The starting design was a 121-residue nanobody (VHH) directed against an AMP-binding enzyme from sulfur-oxidizing symbionts, or possibly one domain of it. All structures and outcomes here come from computer prediction, not measurement, and real binding may differ. Residues are numbered sequentially along each chain, without an antibody numbering scheme.

Target sequence: MIEEVLYKHPELIEAAVVGEPHTTHGEIVVAHVVAKDGSNPVSSDIRAFCRKHLGQHQVPRKVIVRDSLPKNATGKILKRELRKAGEVERGVE

Starting nanobody: EVQLVESGGGLVQPGGSLRLSCAASGSTFNLFTKAWYRQAPGKGRELVAGIDDEGKTKYADSVKGRFTISRDNAKNTLYLQMNSLRPEDTAVYYCAFYWDYDDFTGDAEYWGQGTLVTVSS

Modelled complex:
Amino acid sequence: MIEEVLYKHPELIEAAVVGEPHTTHGEIVVAHVVAKDGSNPVSSDIRAFCRKHLGQHQVPRKVIVRDSLPKNATGKILKRELRKAGEVERGVE
Amino acid sequence: EVQLVESGGGLVQPGGSLRLSCAASGSTFNLFTKAWYRQAPGKGRELVAGIDDEGKTKYADSVKGRFTISRDNAKNTLYLQMNSLRPEDTAVYYCAFYWDYDDFTGDAEYWGQGTLVTVSS
Repeated sequence: MIEEVLYKHPELIEAAVVGEPHTTHGEIVVAHVVAKDGSNPVSSDIRAFCRKHLGQHQVPRKVIVRDSLPKNATGKILKRELRKAGEVERGVE
Repeated sequence: EVQLVESGGGLVQPGGSLRLSCAASGSTFNLFTKAWYRQAPGKGRELVAGIDDEGKTKYADSVKGRFTISRDNAKNTLYLQMNSLRPEDTAVYYCAFYWDYDDFTGDAEYWGQGTLVTVSS
């Protein structure tokens, strides 16, 4: 649902939505997106796009613009690798 | 869509007090992180105070001990109590609502139109 909306965004080429741990809010919805070359979308504009198609409660709390998304050999996005990146800050040492 | 309307600004003598209000439309008021910003003539907009959805507050060093942010979820209203006002507090004050819990850097979802506070002897 949320990913389908993000794929409609004219400045994005890829999107993955995951739950990630937050220090005070348990698990929050985070969108990881890749912008088209020459585009520089701001996270608040991406959230505004989501609000046009979703309820406020469904809008990702955080949007992270990335260079690429991790994928397996068949091209499937590896959401667990996105969650592991968020956890490394807490799990190292 | 959320609309934010500030009120309570005005002219006050140094040492005086004002209470600013920010009335919000919509049913999701309690879910936003909220902040007051101010912009003095010729300067950039700066954070004054913030309050998250659970009531945790933060303040700029220049206003600690003098200003208090609060909210009333039942009235959909954010407040800024300003005590011991000084001429350097003169600015247009804006309320701002954030959907990202951690972003007080100016990437707010919604902004009010502002209310002018003038502190003059």

The nanobody met the target mainly through CDR3. Its W99 lay against target R47, Q56, V59 and R61, while its Y101 sat among target H22, H25, I28 and R61. Binder D100 formed a salt bridge with target K62, and binder E109 did so with target R47 and R51. Hydrogen bonds joined binder D53, D102 and Y110 to target H25, H22 and R51, respectively. In CDR1, T28 and L31 rested on target Q56 and H57.

Each round mutated the baseline, meaning the best design so far, and was compared with it.

## Round 1: D53->S and E54->Q

In simulations of the complex, the D53->S, E54->Q variant was predicted to bind less favorably than the baseline. In CDR2, D53 had hydrogen-bonded to target H25, and E54 had grazed target T24 and H25. Removing both charges may have weakened the attraction to this histidine-bearing loop, but the variant had no reliable pose in which to check. Neither mutation was kept.

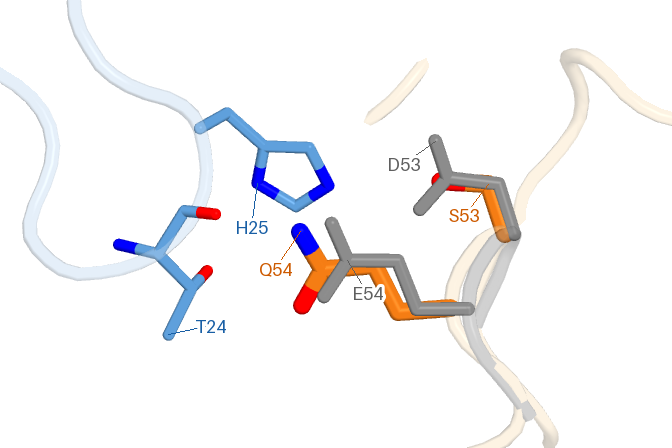
D53->S and E54->Q overlaid on the baseline pose near target T24 and H25, with old side chains gray, new ones orange and target residues blue. In every panel, a dashed line is a polar contact in that particular model; the text follows the consensus of the predictions, so the two can differ.

## Round 2: W99->Y and Y101->Q

W99->Y with Y101->Q probably impaired binding. Besides their packing, W99 had hydrogen-bonded to the backbone of target V59, and Y101 to target R61. Tyrosine offers less surface than tryptophan, and glutamine has no ring, so both substitutions plausibly loosened the fit. The variant could not be placed with confidence and was dropped.

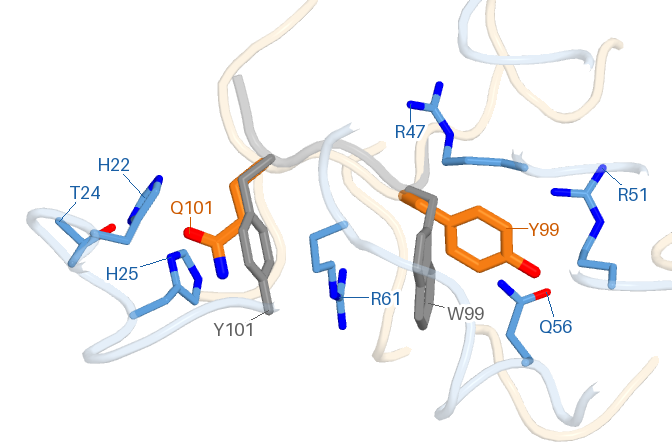
W99->Y and Y101->Q on the baseline pose, with target H22, H25, R47, Q56 and R61 among the residues drawn.

## Round 3: Y101->H and D107->E

The sequence containing Y101->H and D107->E was predicted to bind more loosely. Histidine kept a ring at binder position 101, but a smaller, more polar one that might fill the space beside target I28 less well. D107, also in CDR3, had only brushed target V42, S44 and R47. With no dependable pose, the two effects could not be separated, and the baseline stood.

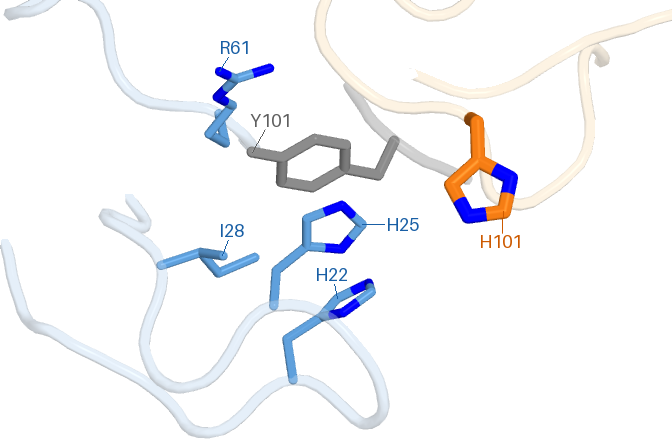
Y101->H on the baseline pose among target H22, H25, I28 and R61.

## Round 4: F32->L and Y101->L

For F32->L with Y101->L, the prediction was reduced binding. F32 in CDR1 had made only glancing contact with target Q56. Leucine preserved hydrophobicity but could supply neither the flat face of Y101 nor its side-chain hydrogen bonding. No convincing pose emerged, and the pair was discarded.

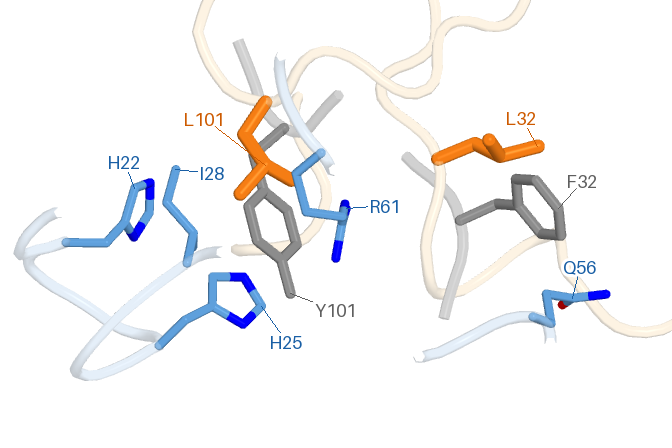
F32->L and Y101->L with target H22, H25, I28, Q56 and R61.

## Round 5: Y101->F and Y110->I

With Y101->F and Y110->I present, the binder's hold was expected to loosen. Phenylalanine lacks only tyrosine's hydroxyl, so this result might suggest that a ring alone was insufficient at position 101. However, isoleucine also removed the tyrosine that had hydrogen-bonded to target R51. The pose became uncertain, and neither mutation was retained.

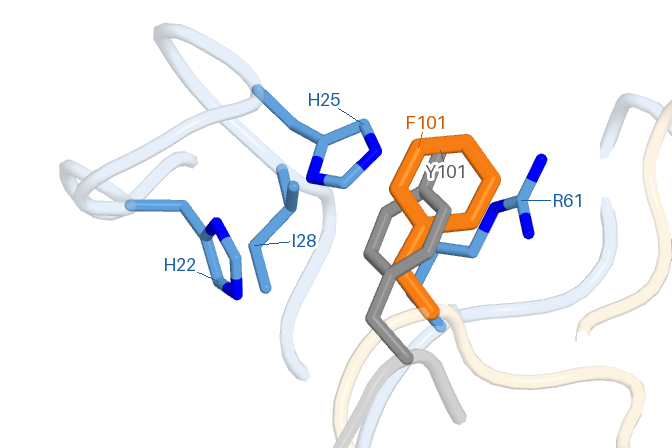
Y101->F on the baseline pose beside target H22, H25, I28 and R61.

## Round 6: F32->M and Y101->L

Carrying F32->M and Y101->L, the modelled complex appeared less stable than the baseline. Flexible methionine near target Q56 did not rescue the design with leucine at binder position 101, which again lacked a trustworthy pose. The shared loss of Y101 was a plausible cause, although rounds 4 and 6 both removed the F32 ring too. The baseline was unchanged.

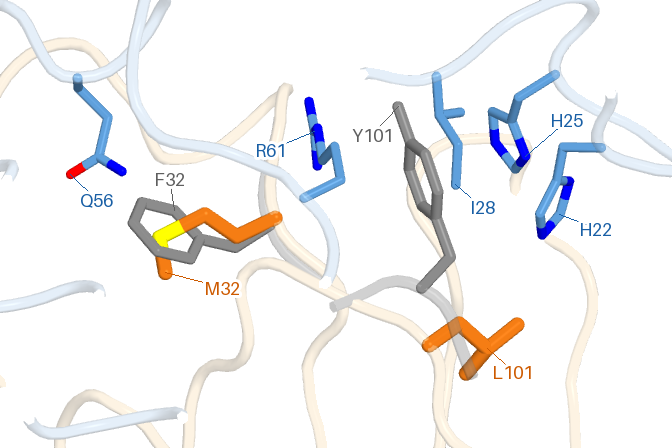
F32->M and Y101->L on the baseline pose near target H22, H25, I28, Q56 and R61.

## Round 7: L31->K and D107->Y

The L31->K, D107->Y variant was computed to bind less favorably than the baseline. L31 had packed against target H57 and used its backbone to hydrogen-bond to target R61. Lysine would bring a positive charge toward that arginine, while tyrosine would replace a small acid near target R47 with a bulky ring. Either could have been unfavorable, but no clear pose showed which, and both were set aside.

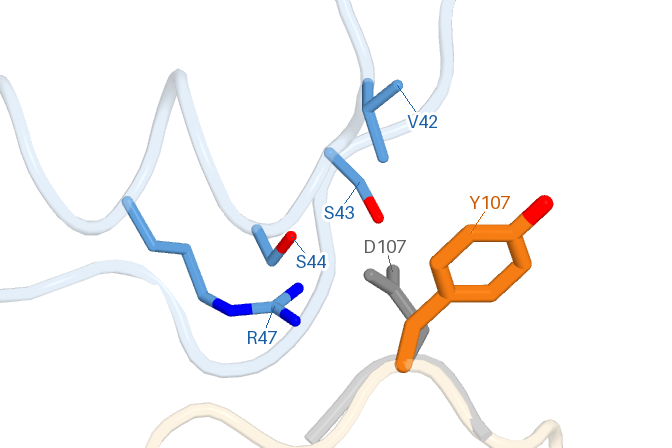
D107->Y on the baseline pose beside target V42, S43, S44 and R47.

## Round 8: N30->G and D52->T

N30->G with D52->T probably weakened binding. Neither N30 in CDR1 nor D52 in CDR2 had touched the target consistently, so contacts did not explain the result. Glycine may have made CDR1 too flexible. The variant had no well-defined pose and was not kept.

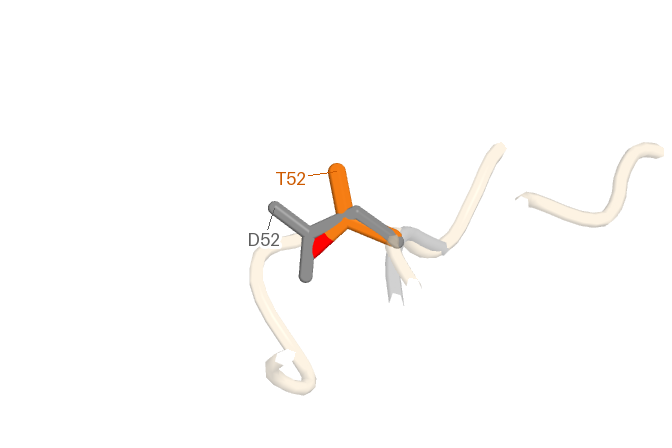
D52->T on the baseline pose, with no target residue close enough to be drawn.

## Round 9: D100->Q and E109->D

The sequence containing D100->Q and E109->D was predicted to bind more tightly. Q100 gave up the salt bridge to target K62 but still packed against it, added packing on target R61, and hydrogen-bonded to target R47 and the backbone of V63. Glutamine is longer than aspartate and can both donate and accept hydrogen bonds, which may have suited this mix of partners.

The shorter D109 kept the salt bridge to target R47 but lost the one to R51, which paired instead with binder framework residue E1. Binder D107 also settled against target S44. Both mutations entered the baseline, their individual contributions unresolved.

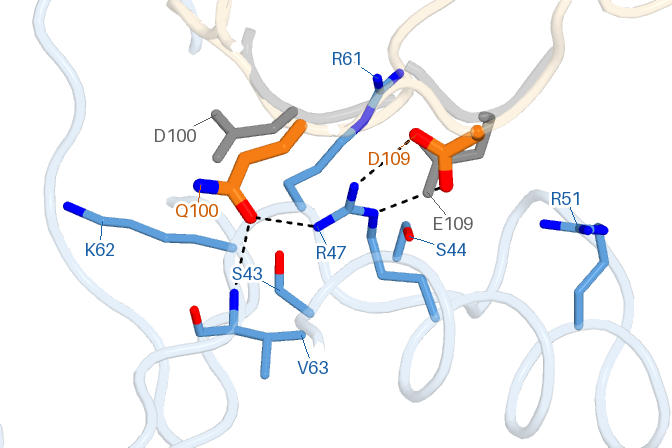
D100->Q and E109->D with target S43, S44, R47, R51, R61, K62 and V63.

## Round 10: F32->N and Y101->H

The prediction for F32->N with Y101->H was greatly reduced binding. Histidine again replaced the tyrosine packed against target H22, H25, I28 and R61. F32 had scarcely reached target Q56, so any harm from asparagine may have involved the binder's own packing. No reliable pose was found, and the round 9 design remained the baseline.

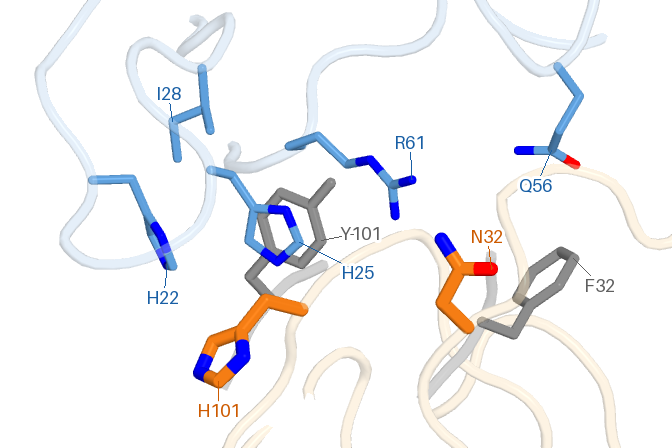
F32->N and Y101->H on the baseline pose with target H22, H25, I28, Q56 and R61.

## Round 11: Y101->R and Y110->K

With Y101->R and Y110->K, the binder's hold was expected to loosen sharply. These tyrosines had packed on and hydrogen-bonded to target R61 and R51, respectively. Each replacement put a positive charge where a target arginine lay close by, making repulsion a reasonable explanation. The variant lacked a credible pose and was rejected.

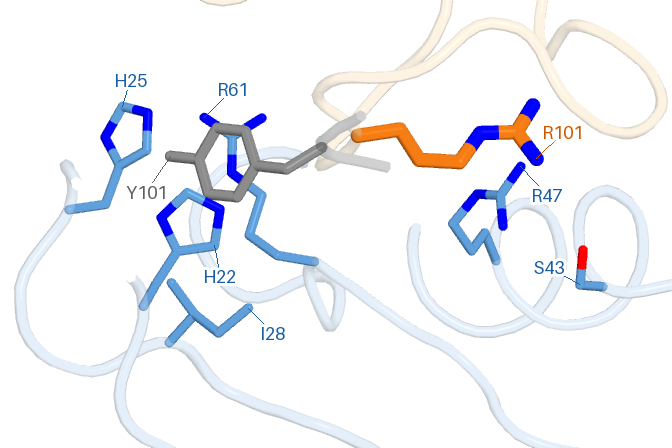
Y101->R on the baseline pose near target H22, H25, I28, S43, R47 and R61.

## Round 12: L31->E and Y98->S

Carrying L31->E and Y98->S, the modelled complex appeared far more stable than the baseline. By this stage, L31 contributed only its backbone hydrogen bond to target R61. E31 preserved that bond, added a salt bridge to the same arginine, and both packed on and hydrogen-bonded to target H57. Together with the lysine variant in round 7, this suggested that negative charge suited the position.

Y98 in CDR3 had made no persistent target contact, and S98 only skimmed target R47, though its smaller size may have let the loop adjust. Binder W99 lost its packing on that arginine, binder D103 gained a salt bridge to it, and binder E54 engaged target T24. Both mutations were carried forward, and neither could be credited alone.

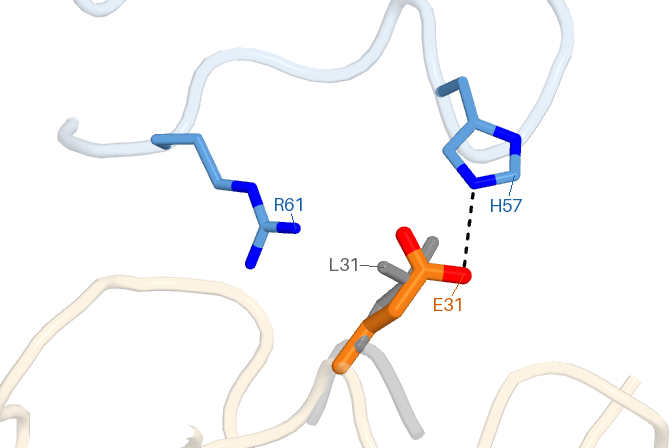
L31->E beside target H57 and R61.

## Round 13: D52->T and Y110->H

In simulations, the D52->T, Y110->H variant was predicted to bind more favorably than the baseline. Binder position 52 still made no lasting target contact, and H110 merely brushed target R51 and Q56, giving up the tyrosine's hydrogen bond and packing with R51. Binder E54 gained packing on target H25, but the contacts did not clearly account for the improvement. Both mutations joined the baseline. The tolerance of T52 here pointed toward N30->G as the problem in round 8, although the backgrounds differed.

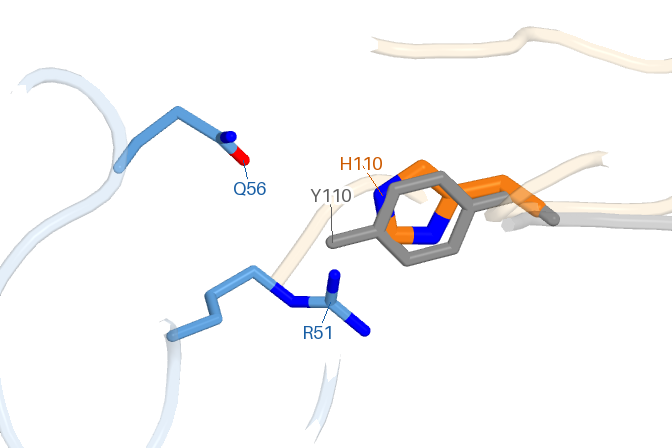
Y110->H near target R51 and Q56.

## Round 14: S98->R and Y101->R

S98->R with Y101->R probably impaired binding severely. S98 had lain at the edge of target R47, while Y101 had held target R61 through packing and hydrogen bonds, including one between their backbones. The new arginines likely brought both excess length and like charge to this basic surface. The variant could not be positioned reliably and was dropped.

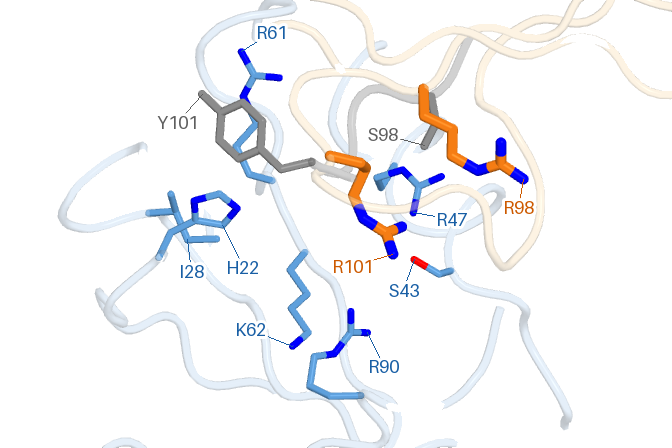
S98->R and Y101->R on the baseline pose, with target H22, I28, R47, R61 and K62 among the residues drawn.

## Round 15: F32->L and D103->P

The sequence containing F32->L and D103->P was predicted to bind much more loosely. Proline removed the acid that had paired with target R47 and may also have distorted CDR3. Leucine again replaced the ring that lightly touched target Q56, so it could have shared responsibility. No dependable pose resulted, and the baseline stayed.

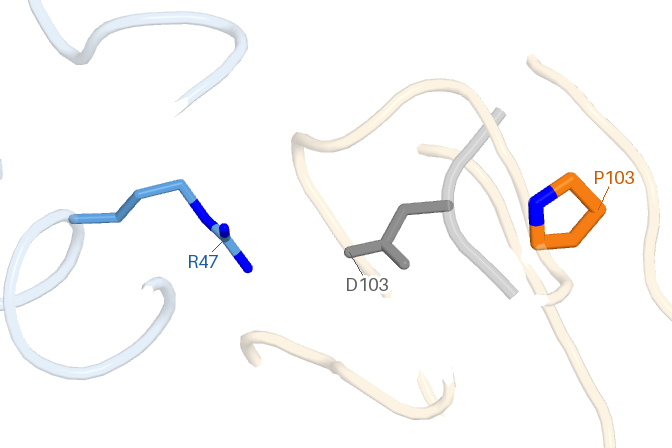
D103->P on the baseline pose beside target R47.

## Round 16: F32->S and D107->N

For F32->S with D107->N, the predicted outcome was a large loss of binding. D107 now packed on target V42 and S44 and hydrogen-bonded to the S44 side chain and the backbones of S43 and S44. Such an arrangement is typical of an aspartate capping the start of a helix, a role that neutral asparagine might fill less well. Serine also removed the bulk of F32 near target Q56. The pose was unresolved, and neither mutation was kept.

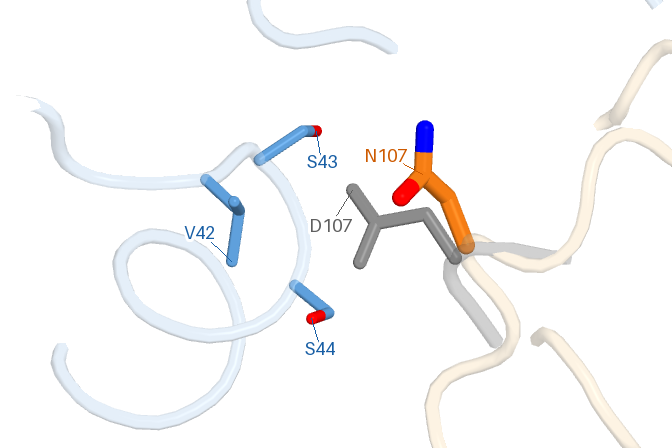
D107->N on the baseline pose near target V42, S43 and S44.

## The final design

The best design overall was the one from round 13: EVQLVESGGGLVQPGGSLRLSCAASGSTFNEFTKAWYRQAPGKGRELVAGITDEGKTKYADSVKGRFTISRDNAKNTLYLQMNSLRPEDTAVYYCAFSWQYDDFTGDADHWGQGTLVTVSS

It carried L31->E, D52->T, Y98->S, D100->Q, E109->D and Y110->H. It was predicted to bind far better than the start, with a confidently modelled interface in which binder D109 reached both target R47 and R51.

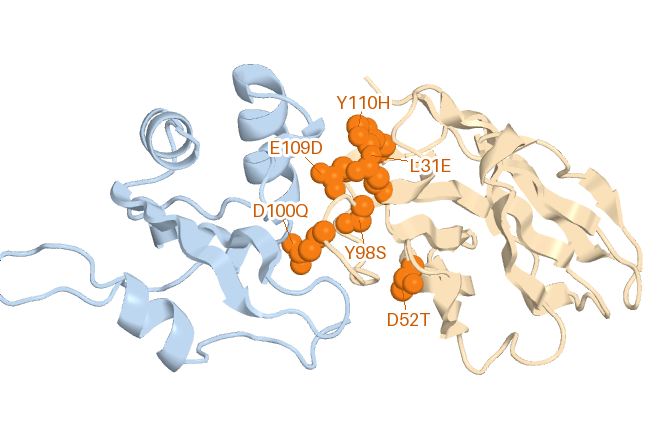
The whole final complex, with the target pale blue, the binder pale orange and the side chains that differ from the start as orange spheres.

## What this target wants from a binder

The predictions favored an aromatic core surrounded by acidic and polar side chains. Binder W99 covered target Q56, H57, V59 and R61, and binder Y101 fitted among target H22, H25, I28 and R61. Every variant that replaced either fared worse, though always with a second mutation present.

Around that core, the favored design placed acids against the target's arginines: binder E31 at R61, D103 and D109 at R47, and E1 and D109 at R51. Binder D53, E54 and D102 met the target loop from H22 to H25, and D107 suited the helix start at target S43 and S44. Neutral glutamine served at binder position 100, hydrogen-bonding to target S43, R47 and V63.

The predictions argued against adding lysine or arginine opposite this basic surface, and against replacing binder D103 or D107. They also favored keeping binder F32, since every variant that changed it did worse despite its slight contact. Because all mutations came in pairs, these preferences are firmer as an overall pattern than at any single position.